# Shaping a helical minibinder against a Streptomyces BetR domain-containing protein

A lone phenylalanine stands out from a helix of the target, a BetR domain-containing protein from Streptomyces. Beside its ring, small alanines form a nonpolar patch bordered by arginines, glutamines and threonines.

Target sequence: MSSLSGRLRASIAAVMFQTGQTQRDLALVLGVTQGQVSRRQTGTASWSLQDCEVLAAHWGIDPLDLLAGPTQATEALPAREQTS

Starting 94-residue minibinder: SAEEVKEFIEELAEFYDPNNPRSVKIEAFATAQVIIEDLLEDDDIDLDEIDEIFDALEEELTGIMEEYGVSKKDRKEFKRFLKKAKKEVKKKKA

Folding the sequences together gives this model.
């Protein structure tokens, strides 16, 4: 399987946890259902490049940082806020 | 499906940065949170399956965290997080 696809999944999950966002939050951002987000997170469906671009814009980071992996994606986030 | 959870964890763990224990901690919590949210939305899951899933989360993720050098303090924090999450999931399903 594509290592890029798995890396993107890990990055999205890590950023969601760091920012405190839920599957419902991403569903609203992407214009899809929560179930479609869940399937993309668990690997039953894949995240598209368009999904990556939309989410990166939502979080204010470069889409290439999401594609690079969870460490680079979380480090790219704007000045750290507490997750509470 | 505890077996599916183990496969999911192993897939994501391939992308954890073994040289960055702080990042590995975040990734382990994030991985668990994905599964916890899925459980909260599943109206048909029974309590025995919930126990099996949380056992898999703890076993697999703490093992990976230990392997990659995450501190014992942080691994205990993760275990407490899972314990609280399991109570909340079971409470919602009761």
């Amino acid at each position: 399987m594509s290592s890029l696809s798995g890396r993107l999944r890990a990055s999205i999950a890590a950023v969601m946890f760091q920012t405190g966002q839920t599957q419902r939050d991403l569903a609203l951002v992407l214009g899809v259902t929560q179930g479609q987000v869940s399937r993309r997170q668990t690997g039953t469906a894949s995240w598209s490049l368009q999904d990556c671009e939309v989410l990166a814009a939502h979080w204010g980071i470069d889409p290439l940082d999401l594609l690079a992996g969870p460490t680079q994606a979380t480090e790219a986030l704007p000045a750290r806020e507490q997750t509470s | 499906s505890a077996e599916e959870v183990k496969e999911f964890i192993e897939e994501l763990a391939e992308f954890y940065d073994p040289n960055n224990p702080r990042s590995v901690k975040i990734e382990a919590f994030a991985t668990a949170q994905v599964i916890i949210e899925d459980l909260l939305e599943d109206d048909d899951i029974d309590l025995d399956e919930i126990d099996e899933i949380f056992d898999a989360l703890e076993e697999e993720l703490t093992g990976i965290m230990e392997e990659y050098g995450v501190s014992k303090k942080d691994r205990k924090e993760f275990k407490r997080f899972l314990k609280k999450a399991k109570k909340e999931v079971k409470k919602k399903k009761a």

All structures and binding effects here are computed predictions, not experimental findings. Each variant is built on the running best, initially the starting design. Changed residues belong to the binder, and the partners they touch belong to the target.

## Helix 2 along target Phe17 and Gln23

The first variant is Asp38Asn/Ile45Val/Glu60Gly. Asp38 grazes target Ser38, while the other two have no lasting partner. Predicted affinity is essentially unchanged, and the starting design stays. Asn38 hydrogen-bonds to Gln23 and Ser38, so added bonds need not bring a net gain.

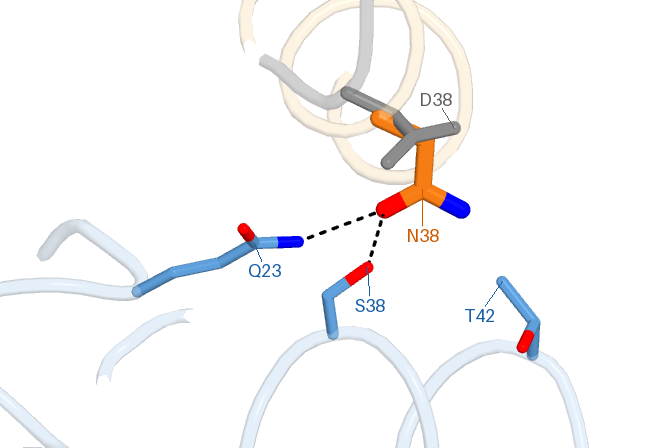
Asp38Asn near target Gln23 and Ser38, with the old side chain gray, the new one orange and target residues blue. Throughout, dashed lines are the polar contacts of just the one model drawn; some don't hold up in repeat predictions, and the text doesn't count them.

Phe29Met/Glu41Tyr replaces a ring lying against target Phe17 and a glutamate that brushes Gln34. Predicted affinity increases, making this the running best. Met29 keeps the Phe17 contact, Tyr41 rests on Gln34, and binder Gln33 and Phe81 also meet Phe17. Binder Glu37 gains a hydrogen bond to the Gln23 backbone. Flexible methionine may let its neighbors settle closer, while tyrosine offers a broader face.

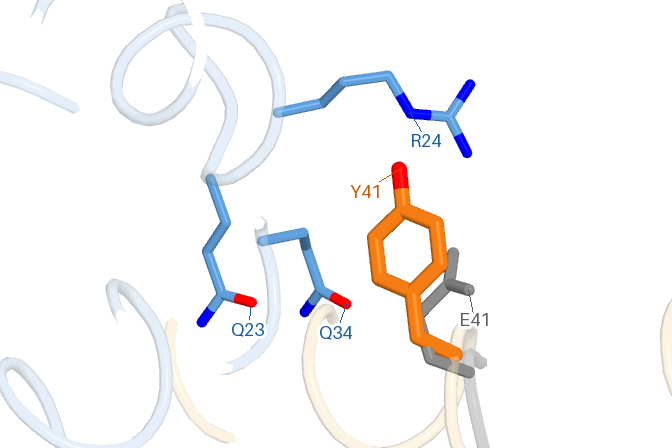
Glu41Tyr beside target Gln23, Arg24 and Gln34.

In Glu27Ile/Val34Leu, the original glutamate touches Pro70 and hydrogen-bonds to Thr71, and the valine sits against Gln41. Predicted affinity is much lower. The binder has no reliable placement, perhaps because leucine needs more room than valine.

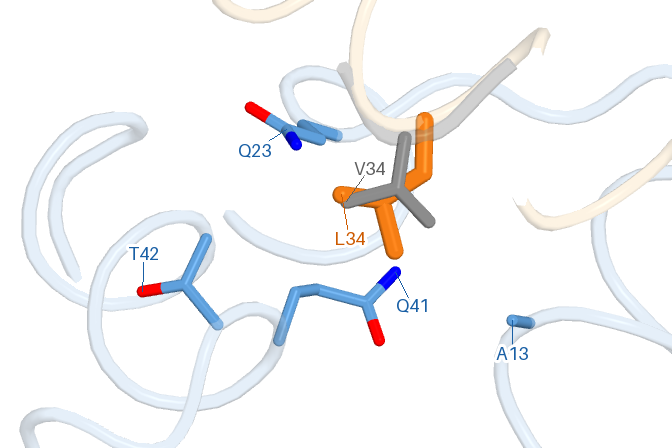
Val34Leu among target Ala13, Gln23, Gln41 and Thr42.

## Helix 1 and its helix 2 neighbors

Phe15Leu/Glu37Leu alters the ring covering target Ser3, Gly6 and Arg7 and the glutamate against Thr22 and Gln23. The predicted effect is strongly negative, with no dependable complex. Glycine leaves room for a flat ring, which leucine may fill poorly, and a leucine side chain at 37 cannot hydrogen-bond.

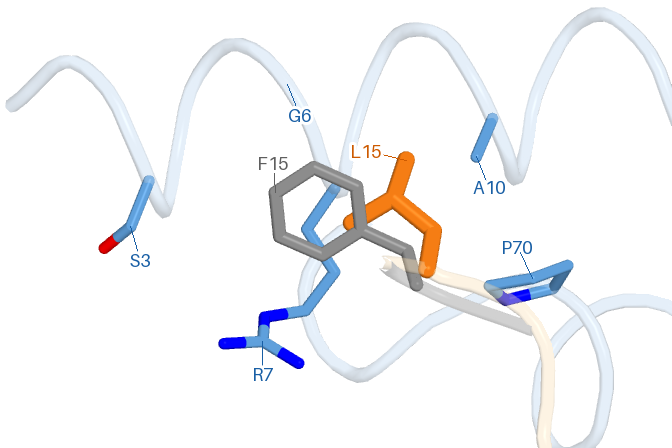
Phe15Leu overlaid on the earlier design's pose, near target Ser3, Gly6 and Arg7.

Next comes Phe8Trp/Leu12Ser, where Phe8 touches Thr42 and Leu12 lies on Arg9 and Ala10. Predicted affinity decreases. Trp8 adds a hydrogen bond to the Thr42 backbone, but Ser12 hardly reaches Arg9. Binder Glu11 loses its salt bridge to Arg9, and Glu27 its bond to Thr71. Lost nonpolar packing plausibly outweighs the new bond.

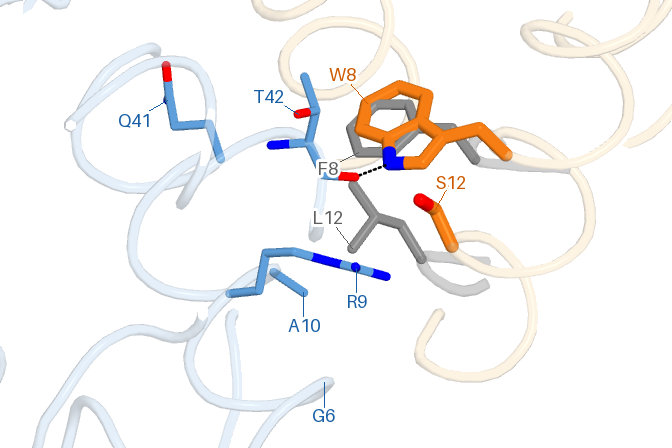
Phe8Trp/Leu12Ser with target Arg9, Ala10 and Thr42.

Leu12Met/Ile26Met changes that same leucine and an isoleucine that skims Phe17 and Gln18. The pair is expected to enhance affinity and joins the running best. Met12 retains Arg9 and Ala10, while Met26 reaches Ala14 and Thr74. Either unbranched chain may follow the surface more closely.

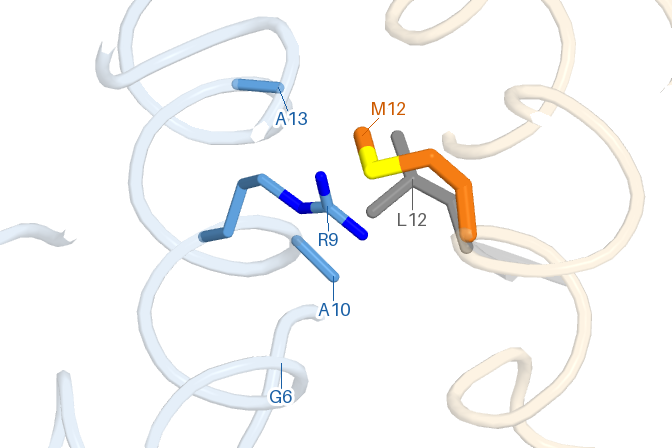
Leu12Met beside target Gly6, Arg9, Ala10 and Ala13.

Glu11Tyr/Phe15Tyr/Val34His involves the Arg9 salt bridge, the ring over Gly6 and the Gln41 contact. Predicted affinity decreases sharply, and the binding geometry is uncertain. Losing the charge pair or burying new polar groups could be responsible.

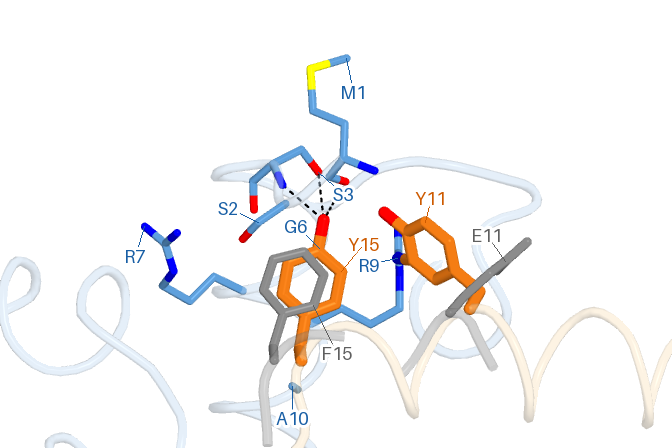
Glu11Tyr/Phe15Tyr near target Ser3, Gly6, Arg7 and Arg9.

Phe8Leu/Met29Ile/Glu37Met replaces partners of Thr42, Phe17 and Gln23, respectively. Predicted affinity is far lower, with no trustworthy contacts to inspect. Methionine is a poor substitute for glutamate as a hydrogen-bond acceptor, though the other changes may also contribute.

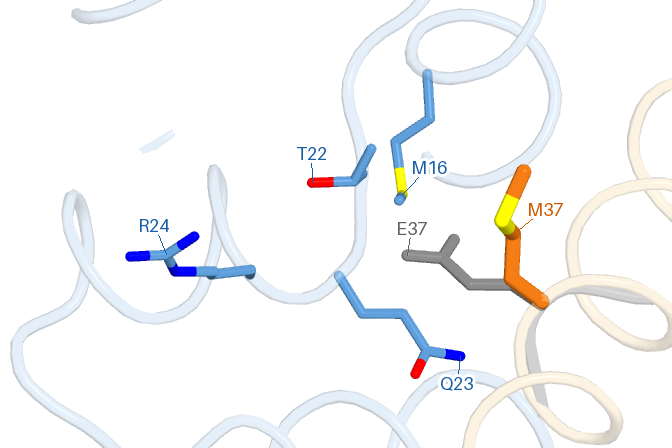
Glu37Met overlaid on the earlier design's pose, near target Thr22, Gln23 and Arg24.

Phe15Leu/Glu37Ile returns to the ring over Gly6 and the glutamate bonded to Gln23. It is expected to reduce affinity greatly. No clear arrangement emerges, suggesting that isoleucine at 37 suits this combination no better than leucine.

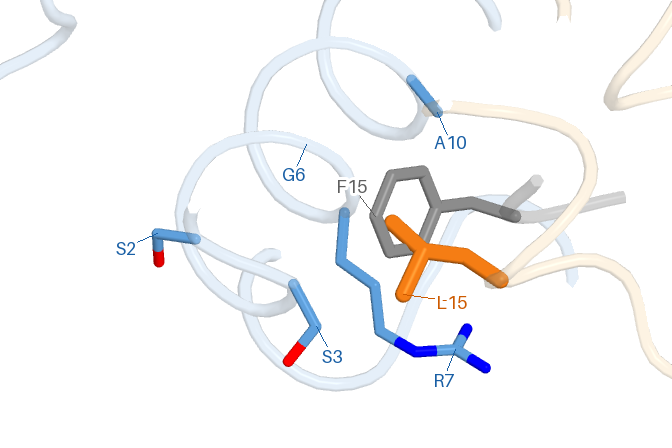
Phe15Leu with target Ser3, Gly6, Arg7 and Ala10.

With Glu11Pro/Tyr41Asn, the affected contacts are the Arg9 salt bridge and the ring on Gln34. The predicted effect is large and negative. Both new residues only graze the target, although binder Met26 picks up Phe17. Beyond those losses, proline lacks a backbone NH and may disturb helix 1.

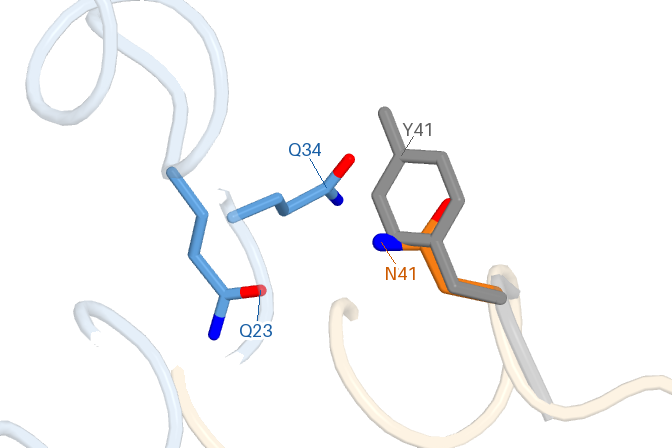
Tyr41Asn beside target Gln23 and Gln34.

## Helix 2 from target Pro70 to Gln23

Met26Phe/Glu37Arg/Phe81Tyr changes the methionine on Ala14 and Thr74, the glutamate on Thr22 and Gln23, and a helix 4 ring on Phe17. Predicted affinity decreases steeply, and the binder cannot be placed reliably. One possible cause is that arginine's side chain donates hydrogen bonds where glutamate's accepts them.

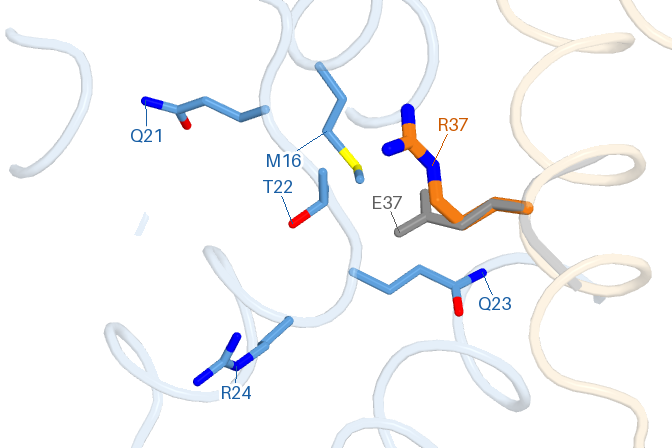
Glu37Arg overlaid on the earlier design's pose, near target Thr22, Gln23 and Arg24.

Met12Ser/Met26Leu/Val34Gln swaps nonpolar partners of Ala10, Ala14 and Gln41, respectively. Predicted affinity is much lower, and the interface is unresolved. Serine and glutamine probably pay to shed water without restoring the packing.

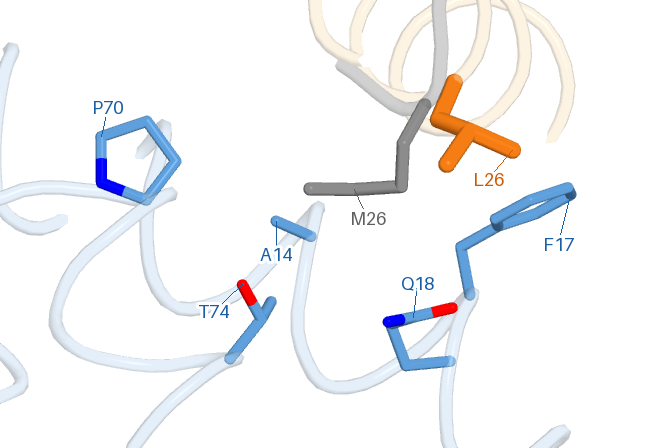
Met26Leu among target Ala14, Phe17, Gln18 and Thr74.

Both residues replaced in Ser23Asp/Glu27Arg hydrogen-bond to Thr71. The predicted effect is negative. Asp23 keeps its bond, and Arg27 lies on Ala14 and Pro70 while bonding to Thr74. However, binder Met26 trades Ala14 and Thr74 for Phe17, and Ala30 loses Ala13, so the long arginine may displace useful neighbors.

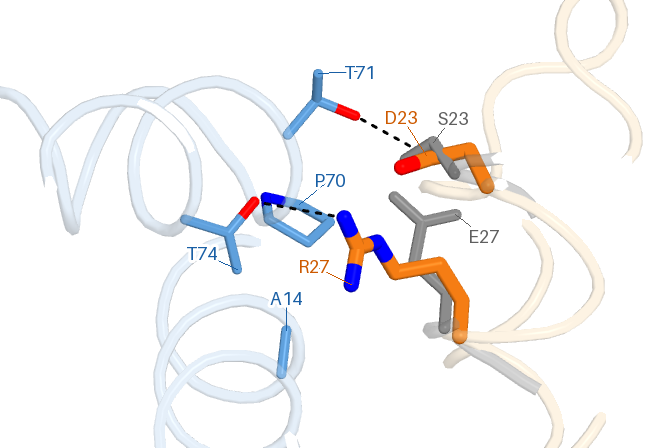
Ser23Asp/Glu27Arg with target Ala14, Pro70, Thr71 and Thr74.

Glu37Gln/Asp38Leu neutralizes adjacent acids: Glu37 bonds to the Gln23 backbone, and in the running best Asp38 bonds to Gln23 and Ser38. This is expected to reduce affinity substantially. No well-defined complex results, but this polar patch may need the charge at 37, hydrogen bonding at 38, or both.

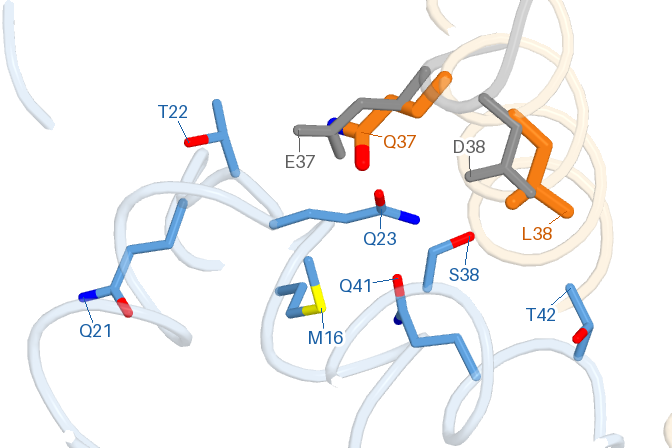
Glu37Gln/Asp38Leu near target Thr22, Gln23 and Ser38.

Met26Ile/Glu27Leu/Asp38Asn alters the contacts with Ala14 and Thr74, with Pro70 and Thr71, and with Gln23 and Ser38. Predicted affinity is higher, and all three changes carry forward. Ile26 meets Ala14 and Gln18, Leu27 spans Ala10 and Pro70, and Asn38 preserves the hydrogen bonds. Binder Phe15 gains Pro70 and Asn20 bonds to Glu75, while Met12 eases off Arg9 and Gln33 off Phe17. Leucine plausibly suits the nonpolar patch better than glutamate, though its contribution is not isolated.

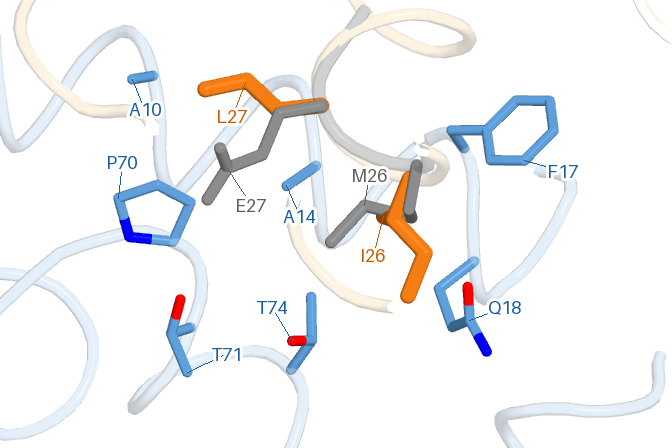
Met26Ile/Glu27Leu with target Ala10, Ala14, Gln18 and Pro70.

Ser23Asn/Ile26Phe/Glu37Asn replaces partners of Thr71, Ala14 and Gln23, respectively. Predicted affinity decreases greatly. Asn23 still bonds to Thr71, and Phe26 adds Phe17 and Thr74, but Asn37 lacks the backbone bond, perhaps being too short. Binder Phe8, Asn20 and Leu27 also lose contacts, so broader packing at one spot does not ensure a gain.

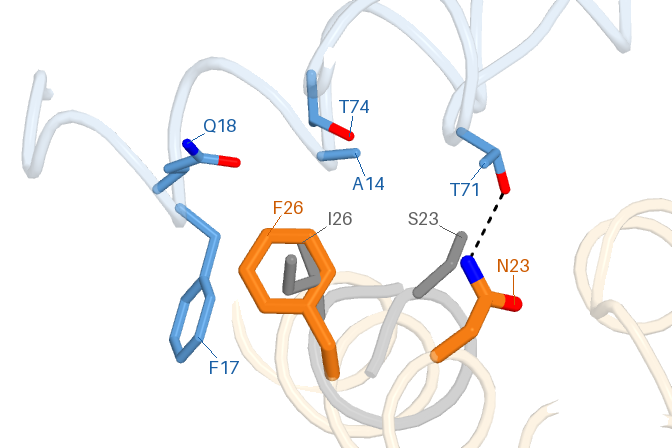
Ser23Asn/Ile26Phe near target Ala14, Phe17, Thr71 and Thr74.

Asp17Thr/Ala30Met changes a binder loop residue that brushes Thr71 and an alanine nestled against target Ala13 and Phe17. The predicted effect is strongly negative, leaving no credible placement. Methionine may be too bulky where the helices approach closely.

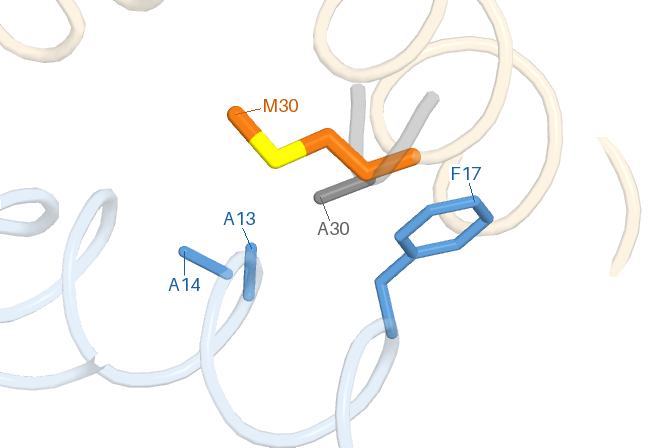
Ala30Met beside target Ala13, Ala14 and Phe17.

In Leu27Met/Gln33Ile/Glu37Pro, the leucine spans Ala10 and Pro70, the glutamine skims Phe17, and the glutamate bonds to Gln23. Predicted affinity is far lower. Ile33 settles on Met16 and Phe17, but Met27 has no stable partner and Pro37 lacks the backbone bond. Despite some gains elsewhere, binder Asn20 and Ser23 lose their hydrogen bonds. Proline may distort helix 2.

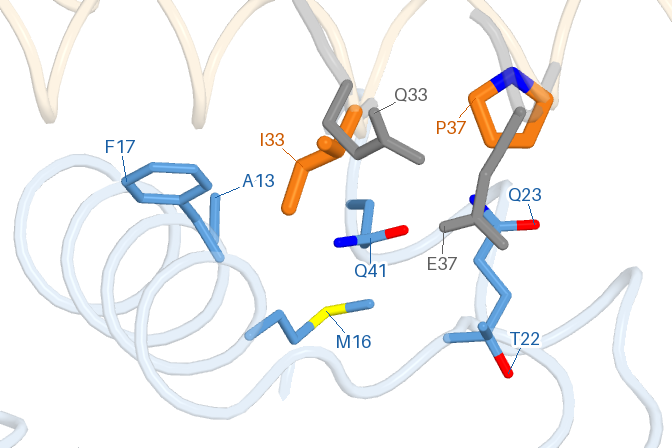
Gln33Ile/Glu37Pro with target Met16, Phe17, Thr22 and Gln23.

## The whole interface

The overall best design carries Leu12Met/Glu27Leu/Phe29Met/Asp38Asn/Glu41Tyr, with position 26 back at isoleucine. Its predicted affinity is much higher than the starting design's, and its interface is modelled with confidence.

Final sequence: SAEEVKEFIEEMAEFYDPNNPRSVKILAMATAQVIIENLLYDDDIDLDEIDEIFDALEEELTGIMEEYGVSKKDRKEFKRFLKKAKKEVKKKKA

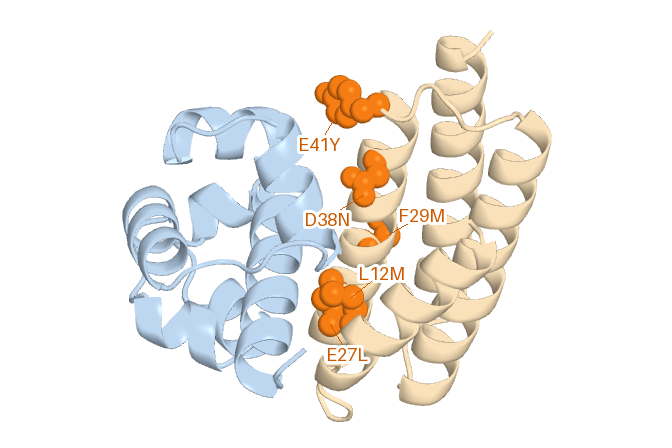
The final complex, with the target pale blue, the binder pale orange and side chains differing from the start as orange spheres.

Because changes come in groups, preferences at single positions are inferences. On binder helix 1, the predictions favor Phe8 against target Arg9 and Thr42, Glu11 paired with Arg9, a sizable nonpolar residue at 12, and Phe15 over Gly6.

On helix 2, they favor isoleucine or methionine at 26, leucine at 27, methionine at 29 against target Phe17, and compact Ala30 and Val34. Around this nonpolar center, Ser23 and Asn38 supply hydrogen bonds, Tyr41 covers target Arg24 and Gln34, and Glu37 reaches the Gln23 backbone.

The predictions argue against proline within these helices, serine at 12, larger side chains at 30 or 34, and replacing Phe15. Most consistently, they favor keeping Glu37, since every variant without it has far lower predicted affinity.